# Tuning a nanobody against a tetratricopeptide repeat protein

The target is a tetratricopeptide repeat protein from Microseira wollei, possibly just one domain of it: MKKSQKSKGKKEINVGGSSVQSLLKKAVEQHESGKLYPAETLYKQVVKIQPNHLNANVALAEILQAENKLDEAIEAYKKVLKLQPNNQIAVVALNNLGNAFKEKGKLDEAVEYYQQALKIKPDADVYNNLATTLS

The starting binder is a nanobody: QVQLVESGGGLVQPGGSLRLSCAASRSILLNLYSGWYRQAPGKERESVASHRLFGSTNYADSVKGRFTISRDNAKNTVYLQMNSLKPEDTAVYYCTTRGGRGDPPSWGQGTQVTVSS

Folding the sequences together gives this model.
């Protein structure tokens, strides 16, 4: 009976569906439906409760960049990079930082971020982004 | 710009297993999202399984415990392992990937899965 009680106790401690898990589930549903503003709001609520929630910060950065909120996206990706500095998530964050700075016309900064991504792991698309930025 | 090719579909009896593959023409290393959708005749396309790079996976209730999504970055391939197949799993299965940079999602052409006795 211990496992079934733990499973039941693991669900939501907040009756009414306002737990971090419930907010995250709703955020993902809105995000995958293309409803970026509702998804952004829900991810921000998750981050307010758990500021270092990796999934929420990554998803928020993705949405902010898709909405062309470049300064907010840059801050969100820098937070992701602090949480995951040397793995595949870091490569993605660095590449997307490069893209955001490129969109702002800050090409030297974009190059620096793409080069940091390549230092962690070579990737053809990152090389292409670097090459188009240098030209 | 990314080409996605699904394979591994076919005809299988109830209770059987299939493993779908989705081969990408370019690196999937930067993709924050990979997913499998299906469309049965006369129905809307529905999400079956999704994998976000940061470790979150989600499954439709109808497939939980039976289907597993995974990816192999070295092979630029996303997989869907389908066990304990049921007739209601009959559909065309599509894979999709999305980066975190605002690119539109890429979709494959689909692979048919038919579960019939």
């Amino acid at each position: 009976m211990k496992k079934s009680q733990k499973s039941k106790g693991k669900k939501e401690i907040n009756v009414g569906g306002s737990s971090v898990q419930s907010l995250l589930k709703k955020a993902v549903e809105q995000h995958e439906s293309g409803k970026l503003y509702p998804a952004e709001t829900l991810y921000k609520q998750v981050v307010k409760i758990q500021p270092n929630h990796l999934n929420a910060n990554v998803a928020l950065a993705e949405i902010l960049q898709a909405e062309n909120k470049l300064d907010e996206a840059i801050e969100a990706y820098k937070k992701v990079l602090k949480l995951q500095p040397n793995n595949q998530i870091a490569v993605v964050a660095l590449n997307n930082l490069g893209n955001a700075f490129k969109e702002k016309g800050k090409l030297d900064e974009a190059v620096e971020y793409y080069q940091q991504a390549l230092k962690i792991k070579p990737d053809a698309d990152v090389y292409n982004n670097l090459a188009t930025t240098l030209s | 710009q990314v080409q996605l090719v699904e394979s591994g579909g076919g005809l299988v009896q109830p209770g059987g297993s299939l493993r779908l593959s989705c081969a990408a023409s370019r690196s999937i290393l930067l993709n924050l999202y990979s997913g499998w959708y299906r469309q049965a005749p006369g129905k809307e396309r529905e999400s079956v399984a999704s994998h976000r790079l940061f470790g979150s996976t989600n499954y439709a209730d109808s497939v939980k415990g039976r289907f597993t999504i995974s990816r192999d970055n070295a092979k630029n391939t996303v997989y869907l392992q389908m066990n304990s197949l049921k007739p209601e799993d009959t559909a065309v299965y599509y894979c999709t990937t999305r980066g975190g940079r605002g690119d539109p999602p890429s979709w494959g052409q689909g692979t048919q899965v038919t579960v019939s006795s």

The site is mostly helical. It includes the target's acidic E32 and E62, a largely hydrophobic patch around V58, I89 and V92, and an edge formed by K121, D123 and D125. Numbering runs sequentially along each chain, with no antibody scheme. Every structure and outcome here is computed rather than measured.

Each mutant is built on the best design so far, the incumbent, and compared with it. Substitutions are always in the binder, and the residues they touch are the target's.

## The loops around the target's E62

Could S27G, I28V, R52H and G100E weaken the interaction? The binder's S27 hydrogen-bonds to D123, I28 has no steady partner, R52 forms a salt bridge with E62, and the G100 backbone hydrogen-bonds to Y77 and N96. Yes, the prediction is far worse, with no reliable pose. Removing positive charge and adding negative charge near an acidic surface may contribute.

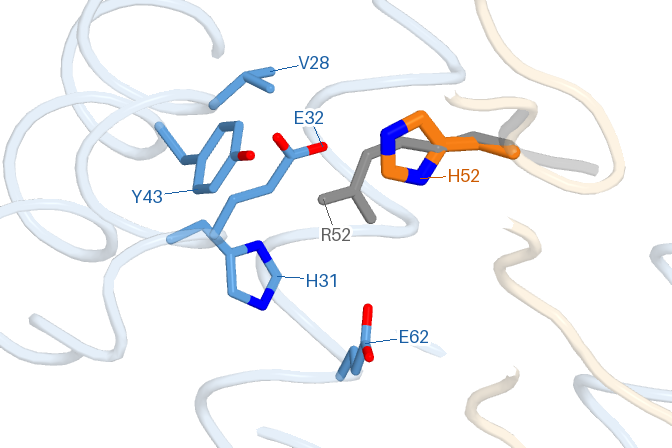
R52H overlaid on the incumbent's pose near the target's E32 and E62, with the old side chain gray, the new one orange and target residues blue. Each close-up shows one of several predicted models, with close polar atoms joined by dashes; the discussion ignores those that don't recur across predictions.

Is binding worse or better with L32Y, R52E, R98Y and G100T? The binder's L32 rests on V58, E62 and V92, both arginines pair with E62, and G100 bonds to Y77 and N96. Much worse, by prediction: the complex has no dependable arrangement. Both of E62's positive partners are gone and one is now an acid, a plausible cause.

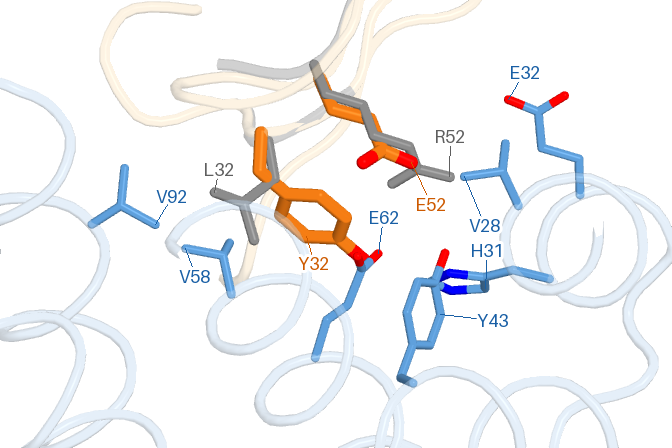
L32Y and R52E overlaid on the incumbent's pose, with the target's E32, V58, E62 and V92.

Do L32Y and R101K compromise recognition? The binder's L32 lies against V58, E62 and V92, and R101 against N99. Yes, predicted recognition suffers badly and the pose is uncertain. Charge is preserved, so tyrosine's bulk is a suspect, though lysine cannot be cleared.

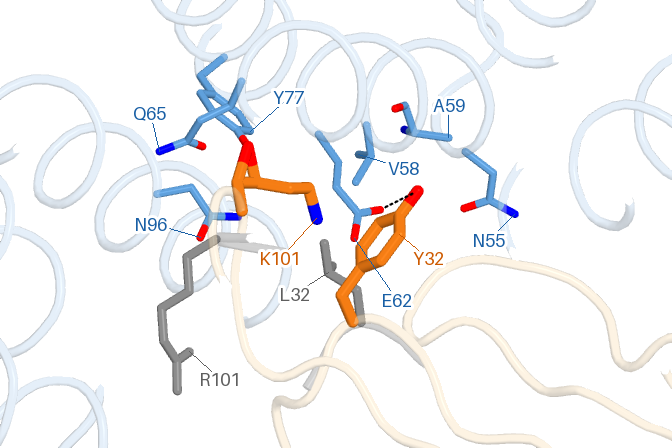
R101K and L32Y with the target's V58, E62, Q65 and N96.

Would R26N, F54I, R98Q and R101Y hurt the binder's grip? Its R26 pairs with D125, F54 touches I89, R98 pairs with E62, and R101 touches N99. Yes, the modelled grip is far weaker, without a credible pose. Three positive charges disappear together, which may matter, but no one substitution can be blamed. The starting design remains the incumbent.

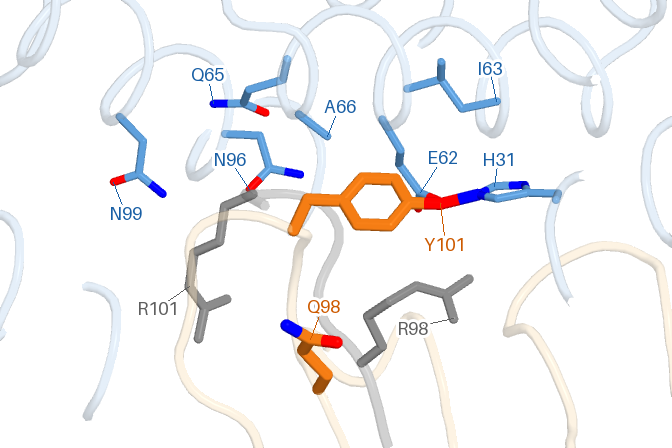
R101Y and R98Q with the target's E62, Q65, N96 and N99.

## The tip of CDR2

Which direction does affinity move with G55L, at a glycine with no steady contact? Upward, in the prediction. The leucine nestles against the target's L54, N55, V58 and I89, probably covering hydrophobic surface that glycine leaves bare. The binder's L53 loses I89 and R98 loses its salt bridge to E62, yet this mutant becomes the incumbent.

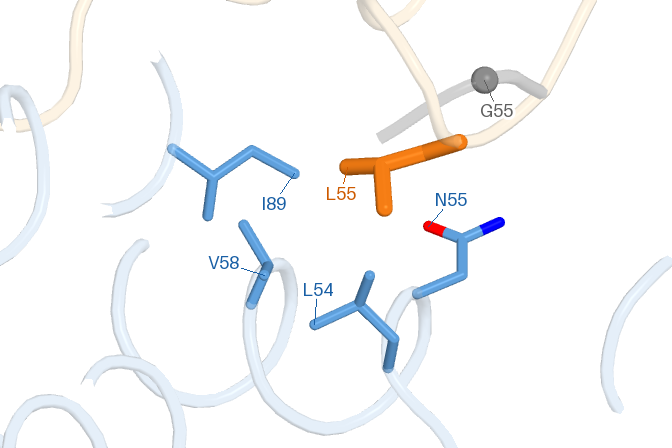
G55L with the target's L54, N55, V58 and I89.

Does L55S, replacing the leucine on that patch, improve affinity? No, predicted affinity is about steady, and leucine stays. Serine touches only the target's N55, while the binder's F54 picks up the target's L54. That compensation may explain why a small polar residue is tolerated.

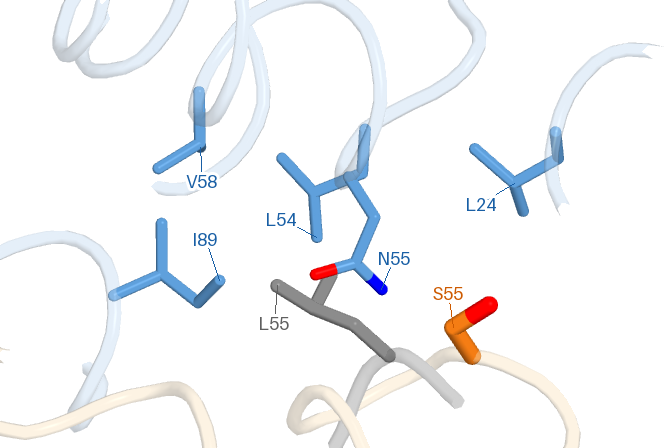
L55S with the target's L54, N55, V58 and I89.

Could L55K, replacing the same leucine, weaken the interaction? Yes, it likely weakens it greatly, and no convincing pose emerges. Since polar serine is acceptable, the trouble is probably burying a long, charged side chain in a largely hydrophobic spot.

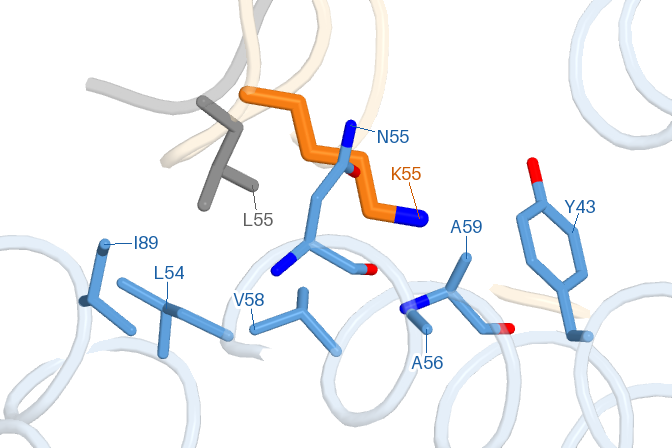
L55K overlaid on the incumbent's pose, with the target's L54, N55, V58 and I89.

Is binding worse or better with F54Y, where the binder's phenylalanine leans on I89? The prediction is better, making this the new incumbent. Tyrosine keeps I89 and also reaches the target's Q88. A ring with a polar tip may suit this border between hydrophobic and polar surface, although no new hydrogen bond appears.

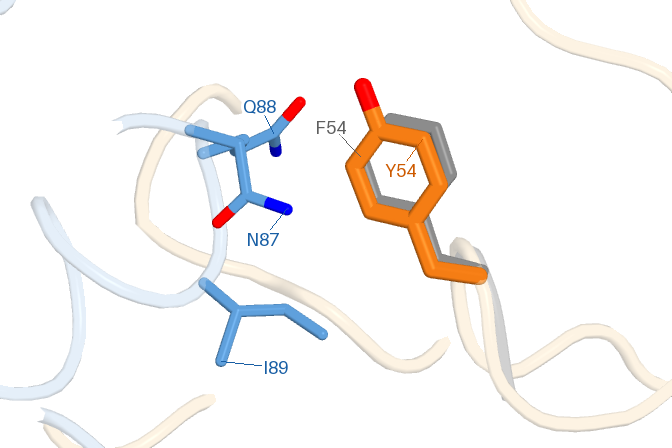
F54Y with the target's N87, Q88 and I89.

Do Y33P and L55T compromise recognition? The binder's Y33 rests on E32, and L55 covers the patch around V58. Yes, predicted recognition falls sharply, leaving no trustworthy pose. Proline removes the ring and could distort the backbone, but threonine's share is unknown.

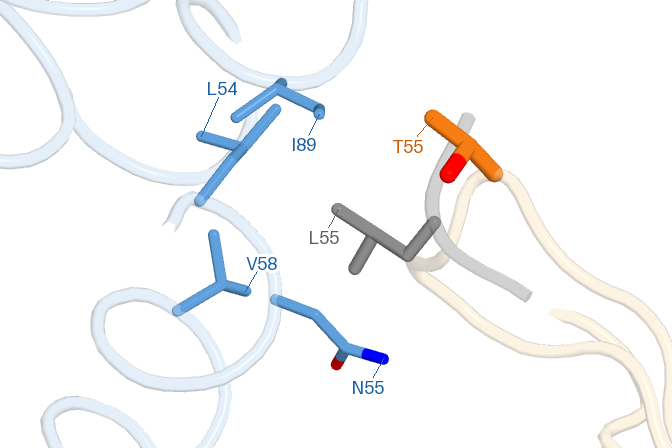
L55T overlaid on the incumbent's pose, with the target's L54, N55, V58 and I89.

## CDR3 and the helix bearing Q65

Would N31R, R98Q, G100L and R101P hurt the grip? In the incumbent, N31 has no steady partner, R98 grazes E32, G100 skims the surface around Q65, and R101 now pairs with D125. No, they are expected to improve it, and all four are carried forward.

The binder's L100 settles on E62 and Q65, and P101 on L36, E62 and A66, while R31 and Q98 make no lasting contact. Elsewhere, R52 moves from the target's E62 to H31 and E32, and the Y54 backbone hydrogen-bonds to N55; Y33 loses E32 and L55 loses L54. Closer CDR3 packing is a reasonable explanation, though no substitution is isolated.

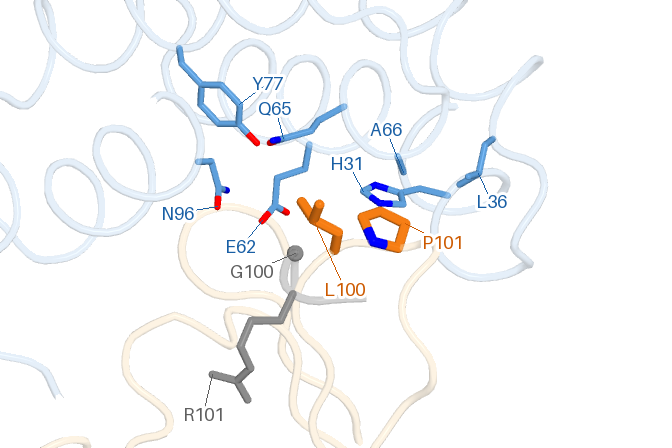
R101P and G100L, with the old binder overlaid on the new pose, beside the target's L36, E62, Q65 and A66.

Which way does affinity move with L30T and P101N? The binder's L30 sits on V92, N95 and V126, and P101 on L36, E62 and A66. Steeply downward, according to the prediction, with no settled pose. Both substitutions make nonpolar contact residues polar, and either could be responsible.

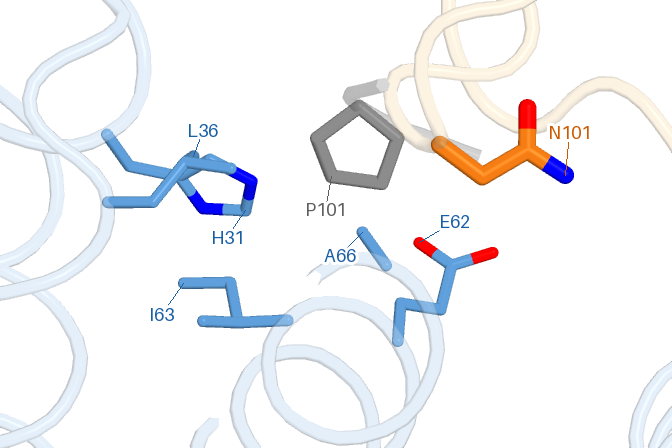
P101N overlaid on the incumbent's pose, with the target's L36, E62 and A66.

## CDR1 and CDR2, from K121 to E32

Do L29Y and N58R improve affinity? The binder's L29 touches Q88, V91, K121 and D123, with a backbone hydrogen bond to Q88, while N58 only brushes V28 and E32. Yes, predicted affinity improves, and the pair enters the incumbent.

Y29 keeps all of leucine's contacts except D123. R58 forms a salt bridge with the target's E32 as R52 gives up H31 and E32, and the binder's Y33 returns to E32. L30 also gains V91, and L32 trades I89 for Q88. Arginine plausibly suits the nearby acid, but the credit belongs to the pair.

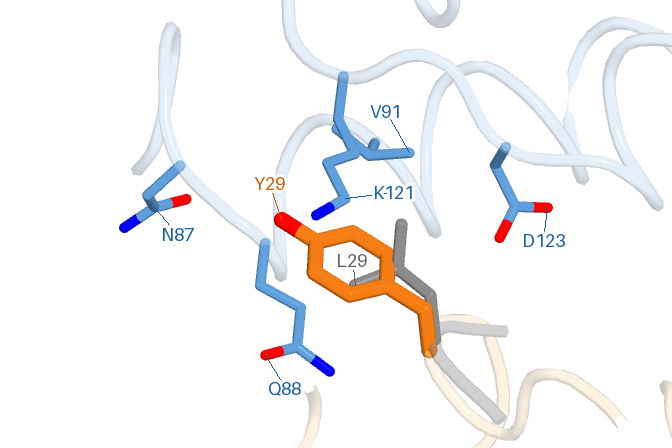
L29Y with the target's Q88, V91, K121 and D123.

Could Y29W weaken the interaction, given that tyrosine lies on Q88, V91 and K121? Yes, it likely does, so tyrosine stays. Tryptophan keeps those contacts and the backbone bond, but the binder's S27 loses its bond to D123, L32 loses Q88, and P101 loses A66. The larger ring may nudge the binder out of its best fit.

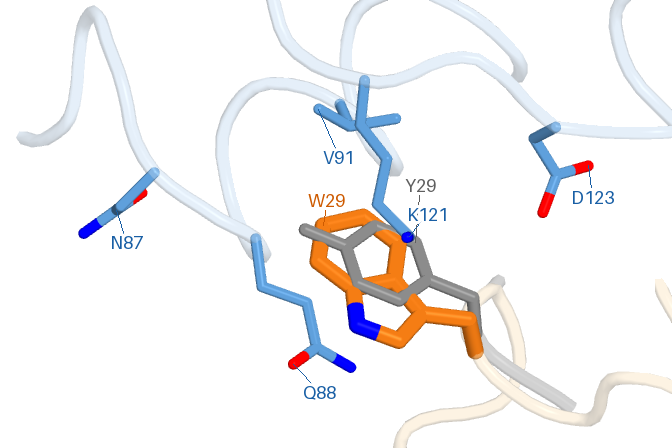
Y29W with the target's Q88, V91, K121 and D123.

Is binding worse or better with Y29L, S50G, L53I and Y54F? The binder's Y29 lies on Q88, V91 and K121, S50 hydrogen-bonds to E32, L53 grazes Q88, and Y54 rests on it. It is predicted to be far worse, and the pose shifts. L29 trades V91 for D123, G50 lets go of E32, I53 still only grazes Q88, and F54 turns to the target's N55. Losing the serine's bond and undoing the helpful F54Y may both contribute.

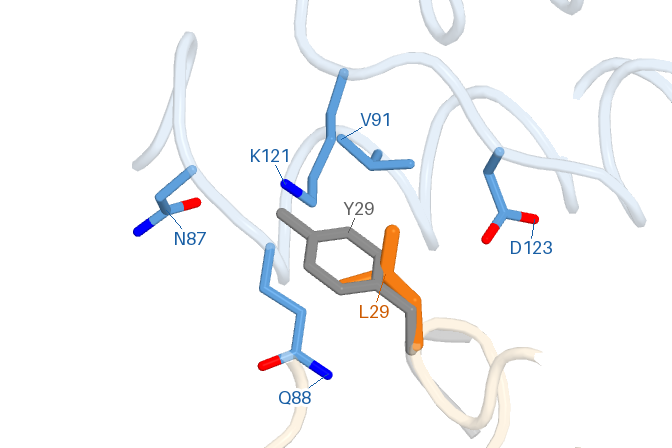
Y29L with the target's Q88, V91, K121 and D123.

Do R26K and L30N compromise recognition? The binder's R26 pairs with D125, and L30 covers V91, V92, N95 and V126. Yes, severely in the model, which offers no reliable pose. Lysine keeps the charge, so suspicion falls on placing polar asparagine among three valines.

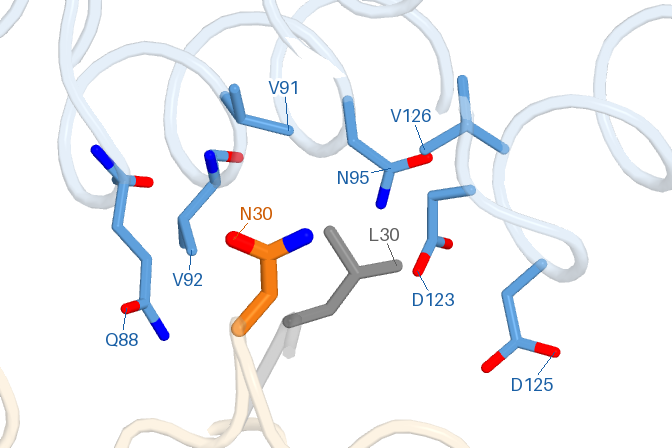
L30N overlaid on the incumbent's pose, with the target's V91, V92, N95 and V126.

Would S27Y, Y29W, R52K and L55T hurt the grip? The binder's S27 bonds to D123, Y29 lies by K121, and L55 covers the V58 patch. R52 now bonds to N55, touches A59 and pairs with E62 again. Yes, predicted binding is much weaker and the placement is unresolved. Y29W is unfavorable alone, and another ring nearby could add crowding.

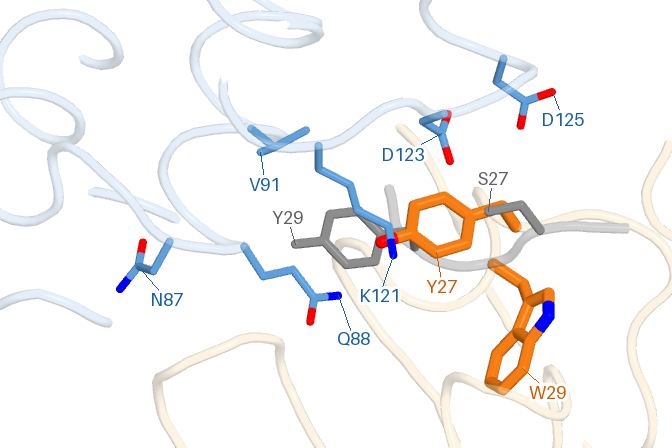
Y29W and S27Y overlaid on the incumbent's pose, with the target's Q88, K121 and D123.

Which direction does affinity move with L55G, removing the leucine from the target's L54, N55, V58 and I89? Downward, by prediction, so leucine stays. Glycine makes no steady contact. The binder's Y54 picks up L54 and N55, and L53 gains Q88, but R52 loses N55 and A59, and L30 loses V91. The neighbors apparently cannot make up for having no side chain here.

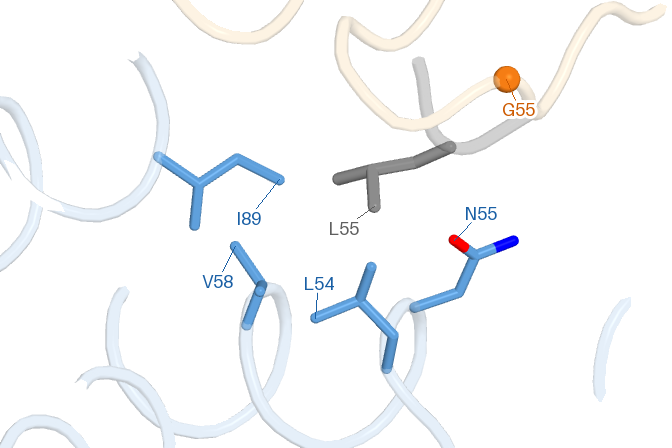
L55G with the target's L54, N55, V58 and I89.

## The whole interface

The best design carries L29Y, N31R, F54Y, G55L, N58R, R98Q, G100L and R101P. It is predicted to bind far better than the start, with a confidently modelled interface.

Its sequence is: QVQLVESGGGLVQPGGSLRLSCAASRSIYLRLYSGWYRQAPGKERESVASHRLYLSTRYADSVKGRFTISRDNAKNTVYLQMNSLKPEDTAVYYCTTQGLPGDPPSWGQGTQVTVSS

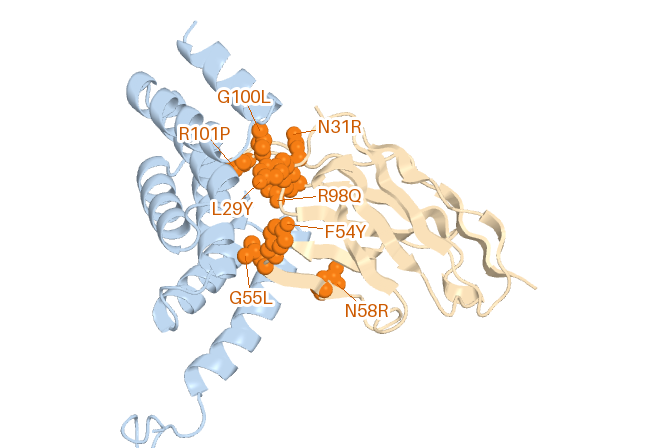
The final complex, with the target pale blue, the binder pale orange and side chains that differ from the start as orange spheres.

The predictions favor a hydrophobic center with polar anchors around it. The clearest single gains in the binder are leucine at 55, on the target's V58 and I89, and tyrosine at 54, beside Q88. Serine can stand in at 55, while glycine and especially lysine fare worse. At 29, tyrosine is preferred to tryptophan.

Other preferences rest on combined substitutions and are less certain. They favor leucines at binder positions 30 and 32 against the target's V92, Y33 against E32, and the CDR3 carrying L100 and P101 against the helix from E62 to A66. Around these, the binder's R26, R52 and R58 pair with the target's D125, E62 and E32, while S27 and S50 hydrogen-bond to D123 and E32. The changes to avoid are those that bury charge in the central patch, make position 30 polar, enlarge position 32, or bring acids toward the target's own.